Scientist: The target is a stress responsive alpha-beta barrel domain protein from Sebaldella, possibly just one domain of it: MIVHIVFFKLKNYPVGIKELKENIAALKDKIKEIREFQVGEDFSREDRSYDLALYSAFDTKEDLESYAINKDHLEVINNYVKVYCDHTKVVDFEK

The starting design is a 63-residue minibinder: NEEEEEEEKMRDLIFALVQAIRWSKAGDDYEPSARRVARIIARRMRAMPGGRRALRATLRAMQ

Predicted starting complex, target first:
């Protein structure tokens, strides 16, 4: 099983975080390859903190690739991530 | 039918490739990167009947 974790840093917290969280969370019901999908807002609010985290899981690396290029996912990137985020960090690992 | 499913799959890949190329031109350094998305799409297109032709046509149209 493949785990894909993303941390999001907003350009101007909290601008856009509700829209970002809601639209990322909605992908669970739109993309058949997603096995696990949780999105959460950081509550610590420290200098080291990111603002939003995604935990996701897929059966195979090929399924993760299908997620990456999925049209609904790309629309979320274009309309919300690129609009509100300064940058992201990613970890992909096998469990 | 199977032929219609393959044609729809190709159309979806073309749409995604066009989006990735537009991102690349706008300067994109987010996950997934535009370059990574384009590489995945191109590989999948080349594995399909007529995919190399469709890939060349798409890239030419985006110049």
């Amino acid at each position: 099983m493949i785990v894909h974790i993303v941390f999001f840093k907003l350009k101007n917290y909290p601008v856009g975080i509700k829209e970002l969280k809601e639209n990322i969370a909605a992908l669970k019901d739109k993309i058949k390859e997603i096995r696990e999908f949780q999105v959460g807002e950081d509550f610590s609010r420290e200098d080291r903190s990111y603002d939003l985290a995604l935990y996701s899981a897929f059966d195979t690396k090929e399924d993760l690739e299908s997620y990456a290029i999925n049209k609904d996912h790309l629309e979320v990137i274009n309309n919300y991530v690129k609009v509100y985020c300064d940058h992201t960090k990613v970890v992909d690992f096998e469990k | 039918n199977e032929e219609e499913e393959e044609e729809e799959k190709m159309r979806d890949l073309i749409f995604a490739l066009v989006q990735a190329i537009r991102w690349s031109k706008a300067g994109d350094d987010y996950e997934p990167s535009a370059r990574r998305v384009a590489r995945i799409i191109a590989r999948r297109m080349r594995a399909m009947p007529g995919g190399r032709r469709a890939l060349r046509a798409t890239l030419r149209a985006m110049q």

How does it sit on the target?

Colleague: The structures are modeled, so every effect on binding is a prediction, not a measurement. On the binder's first helix, F15 rests against target K71, and W23 against L74 and I77. On its second helix, Y30, E31 and P32 cover a patch that includes target I77, H87 and T88. Binder V37, I40 and I41 surround target I69, while binder R43 forms a salt bridge with E65 and R44 hydrogen bonds to S66 and the backbone of E62.

Scientist: Call the best design so far the template. What does the binder mutation E31V do?

Colleague: It scores about level with the template. E31 lies against target H4 and V90 and makes a backbone hydrogen bond to T88. Valine only grazes target I77, and binder P32 loses its packing there. The glutamate's contacts seem to bring little net benefit.

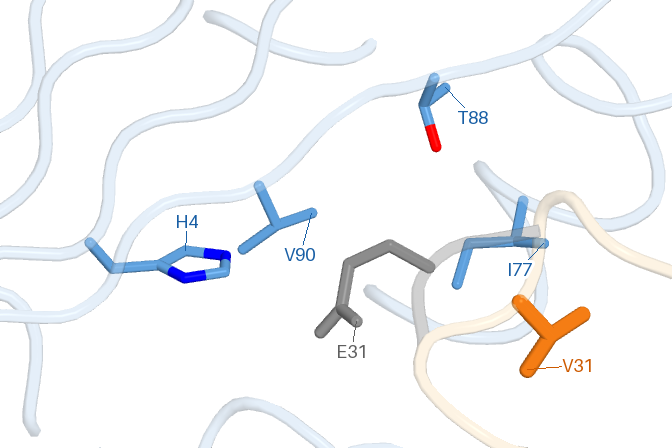
Binder mutation E31V, with the old side chain in gray, the new one in orange, and target H4, I77, T88 and V90 in blue. These views use one predicted model apiece and draw its polar contacts as dashes; only those that persist from model to model count as bonds in the text.

Scientist: What about Y30E with R36K?

Colleague: There is no real change. The tyrosine sits against target V81, K82, C85 and H87 and hydrogen bonds to the C85 backbone, whereas glutamate just brushes K82 and H87. Lysine at binder position 36 gives up the arginine's faint contact with target E65 and A68. The contacts don't explain why so much packing can go at no cost.

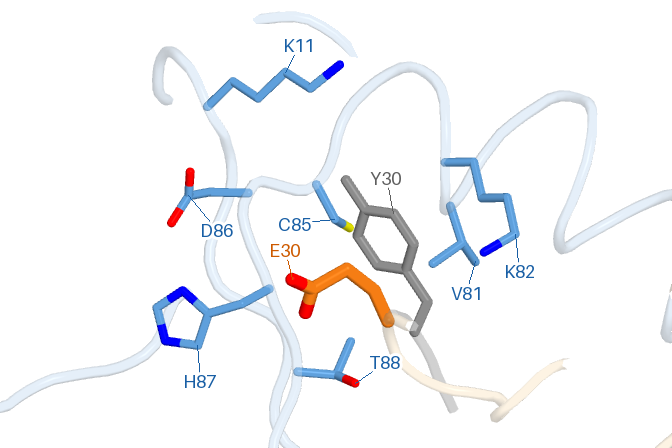
Binder mutation Y30E among target residues including V81, K82, C85 and H87.

Scientist: And L13V together with R44Y?

Colleague: That variant scores below the template. Binder L13 has only a glancing contact with target I69, while R44 bonds to E62 and S66. The variant cannot be placed reliably, so its contacts are unknown. Losing the arginine's hydrogen bonds is a plausible cause, but the two mutations can't be separated.

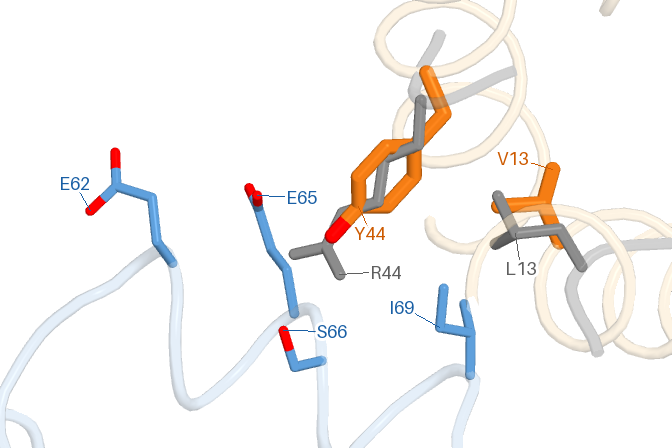
Binder mutations R44Y and L13V, with target E62, E65, S66 and I69.

Scientist: How does W23Q fare?

Colleague: About the same as the template. The tryptophan ring covers target L74 and I77, while glutamine lightly touches L74, N78 and K82. Binder Y30 also leaves target C85, and E31 loses its backbone bond to T88. These losses don't show in the outcome.

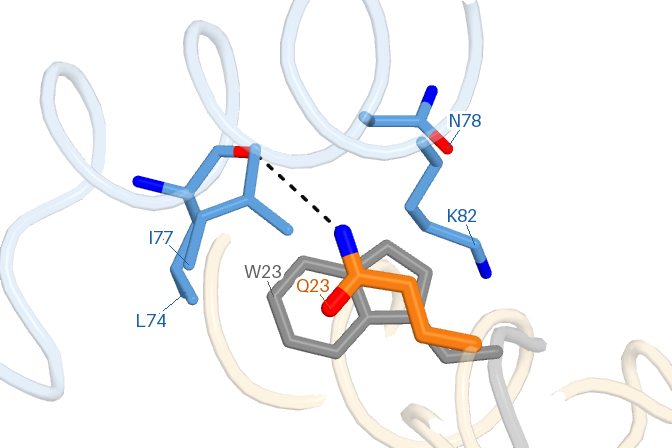
Binder mutation W23Q beside target L74, I77, N78 and K82.

Scientist: Suppose Y30E is paired with R44E.

Colleague: The pair roughly ties with the template. E30 keeps the tyrosine's contact with target H87 and hydrogen bonds to the backbone of T88 instead of C85. E44 drops the bonds to target E62 and S66 and only skims I69, and binder F15 comes off K71. The new bond might offset the losses, but that is a guess.

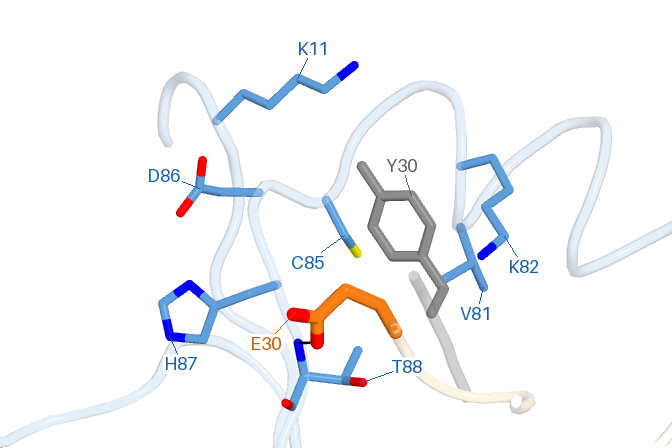
Binder mutation Y30E, with nearby target residues including K82, C85, H87 and T88.

Scientist: What happens with I40Y?

Colleague: It falls below the template. The isoleucine fits against target E65 and I69, and with tyrosine there is no dependable model of the complex. The larger ring may simply not fit in that space.

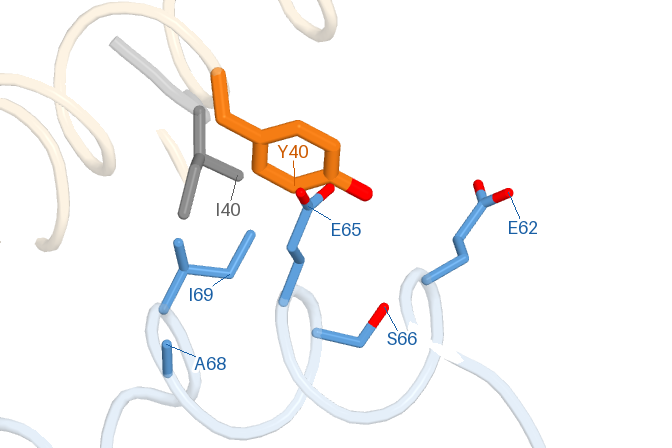
Binder mutation I40Y near target E62, E65, S66, A68 and I69.

Scientist: And E31A?

Colleague: This scores far above the template and replaces it. Alanine has no lasting contact with the target, so the glutamate's contacts with H4, V90 and T88 are gone. Instead, binder D29 in the loop settles against H87 and hydrogen bonds to the T88 backbone, while binder F15 leaves K71 and Y30 leaves C85. A small side chain may let the loop seat differently. Valine also removes the charge and brings no gain, so charge alone is an unlikely explanation.

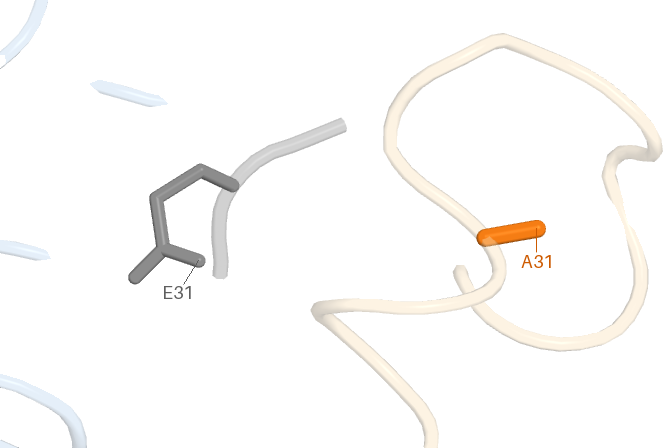
Binder mutation E31A, with the old binder laid onto the new pose and no target residue close enough to draw.

Scientist: With A31 in place, what does F15W do?

Colleague: It scores above the template and is carried forward. The phenylalanine has no stable contact in this background, but tryptophan lies across target K71, L74 and E75. Its broader ring probably reaches the leucine and the hydrocarbon stems of the two charged residues more easily.

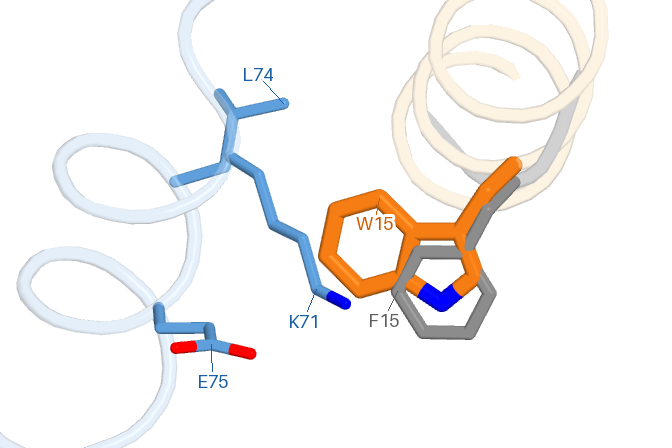
Binder mutation F15W with target K71, L74 and E75.

Scientist: What about Q19L plus I41V?

Colleague: Together they come out above the template, and both are kept. Binder Q19 makes no consistent contact, whereas leucine just reaches target L74 and N78. V41 rests on target I69 as the isoleucine does. Binder V37 loses its packing on I69, and R44 loses a salt bridge to E65 that it makes in the template. These shifts don't clearly explain the gain, and neither mutation can take the credit alone.

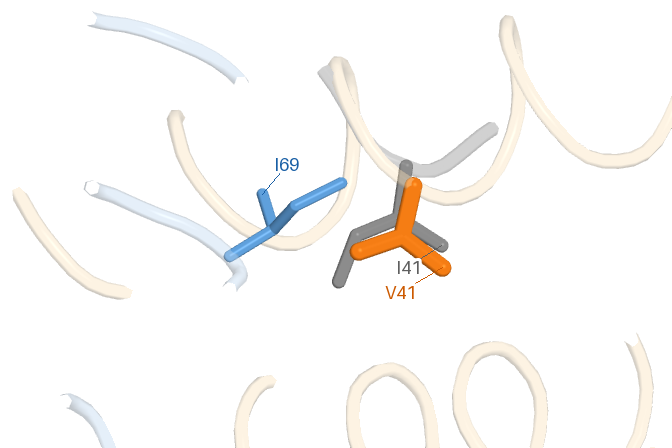
Binder mutation I41V next to target I69.

Scientist: How does R36D do?

Colleague: It scores below the template. The arginine only brushes target A68, and aspartate holds no contact. Binder L19 moves onto L74 and N78, and Y30 trades target I77 for V81. Aspartate is a poor helix former and adds negative charge near target E65, either of which might hurt.

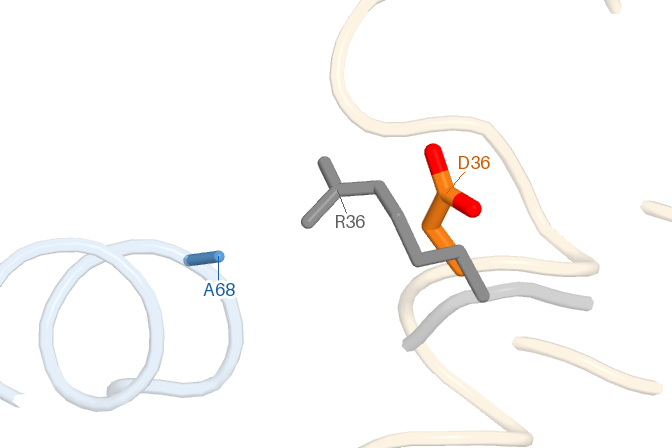
Binder mutation R36D near target A68.

Scientist: And D12S?

Colleague: That also lands below the template. The aspartate, on the binder's first helix, just touches target K71, and serine doesn't keep that contact. Opposite charges attract without tight packing, so the acid may contribute more than its light touch suggests.

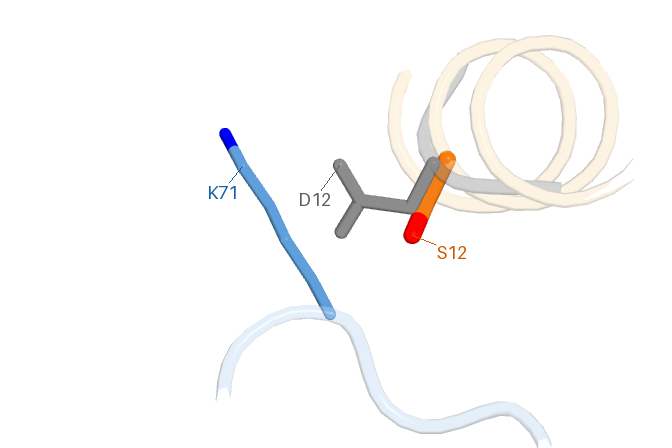
Binder mutation D12S with target K71.

Scientist: What if P32V accompanies R36D?

Colleague: The variant scores below the template. Proline has no persistent contact at this stage, and valine gains packing against target I77. However, D36 again loses the brush with A68, and binder D29 comes away from target H87. Since R36D is unfavorable alone, we can say only that valine doesn't rescue it.

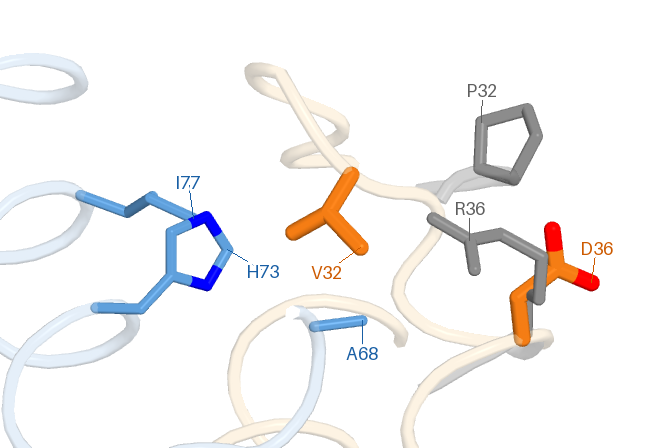
Binder mutations P32V and R36D, with the old binder laid onto the new pose, beside target A68, H73 and I77.

Scientist: What about W23Q with R36Y?

Colleague: They score far below the template. Here W23 spreads over target L74, I77, N78 and K82 and hydrogen bonds to N78, while glutamine merely skims I77, N78 and K82. Y36 grazes target E65 as well as the A68 that arginine touches. Binder Y30 gains packing on V81 and K82, and P32 on H73, but D29 leaves H87. W23Q is neutral in the starting design, where the ring does less, so the tryptophan may matter more now. R36Y could also be responsible.

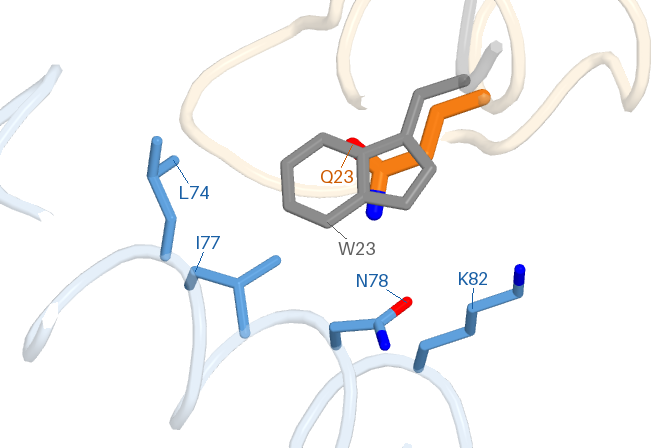
Binder mutation W23Q facing target L74, I77, N78 and K82.

Scientist: What does the charge reversal R43E do?

Colleague: It scores about even with the template. The salt bridge to target E65 disappears with no contact in its place, and binder R44 loses its bond to the E62 backbone. Surface salt bridges often contribute little because water competes for both partners, which may be the case here.

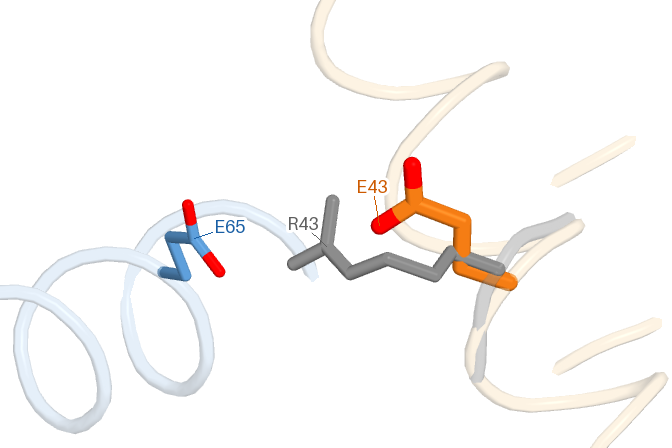
Binder mutation R43E with target E65.

Scientist: And the reversion W15F?

Colleague: It drops below the template. Phenylalanine keeps target K71 but loses the tryptophan's contacts with L74 and E75. The swap favors tryptophan in both directions, which supports the idea that its extra reach is useful.

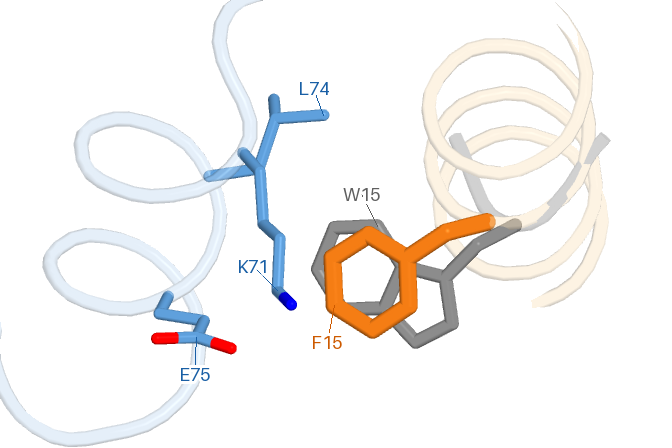
Binder mutation W15F beside target K71, L74 and E75.

Scientist: How does R44L fare?

Colleague: Far below the template. Arginine hydrogen bonds to target S66 and the E62 backbone while lying against I69. A leucine side chain can't make those bonds and hardly reaches I69. That suggests a long hydrogen bond donor suits this spot, though the need may depend on context, since R44E is tolerated alongside Y30E in the starting design.

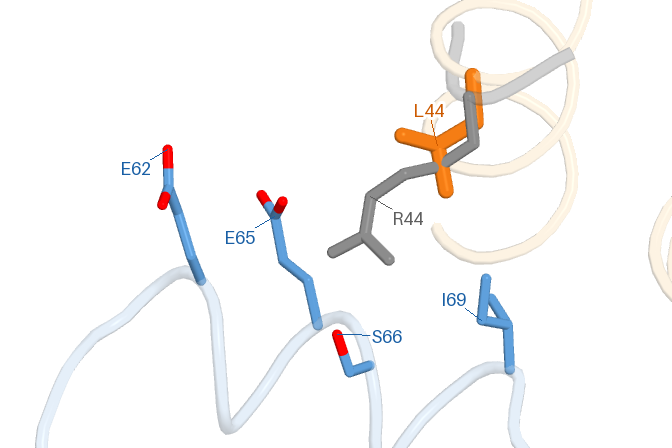
Binder mutation R44L with target E62, E65, S66 and I69.

Scientist: Which design is best overall?

Colleague: The one carrying E31A, F15W, Q19L and I41V, which scores far above the start and has a confidently predicted interface: NEEEEEEEKMRDLIWALVLAIRWSKAGDDYAPSARRVARIVARRMRAMPGGRRALRATLRAMQ

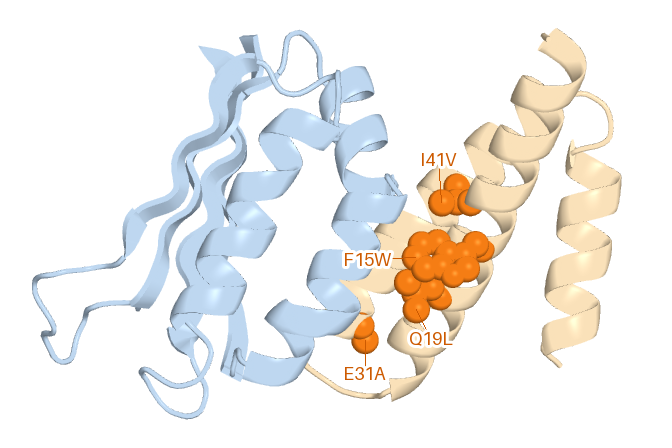
The whole final complex, with the target in pale blue, the binder in pale orange and the side chains that differ from the start as orange spheres.

Scientist: So what does this target want from a binder?

Colleague: The predictions favor broad aromatic rings along the target's helical surface, with binder W15 over K71, L74 and E75, and probably W23 over L74, I77, N78 and K82. Around target I69 they favor aliphatic side chains, I40 and V41, with R44 bonding to S66 and the E62 backbone. Alanine is preferred at binder position 31, and L19 and V41 are supported only as a pair. In the binder's loop, D28 pairs with target K82 and D29 rests on H87, though neither is varied. Binder Y30 and R43 touch the target but appear replaceable in the backgrounds tried.

The predictions argue against tyrosine at binder position 40, leucine at 44, aspartate at 36, serine at 12 and a return to phenylalanine at 15. They also suggest rechecking any neutral mutation once the surrounding contacts have shifted.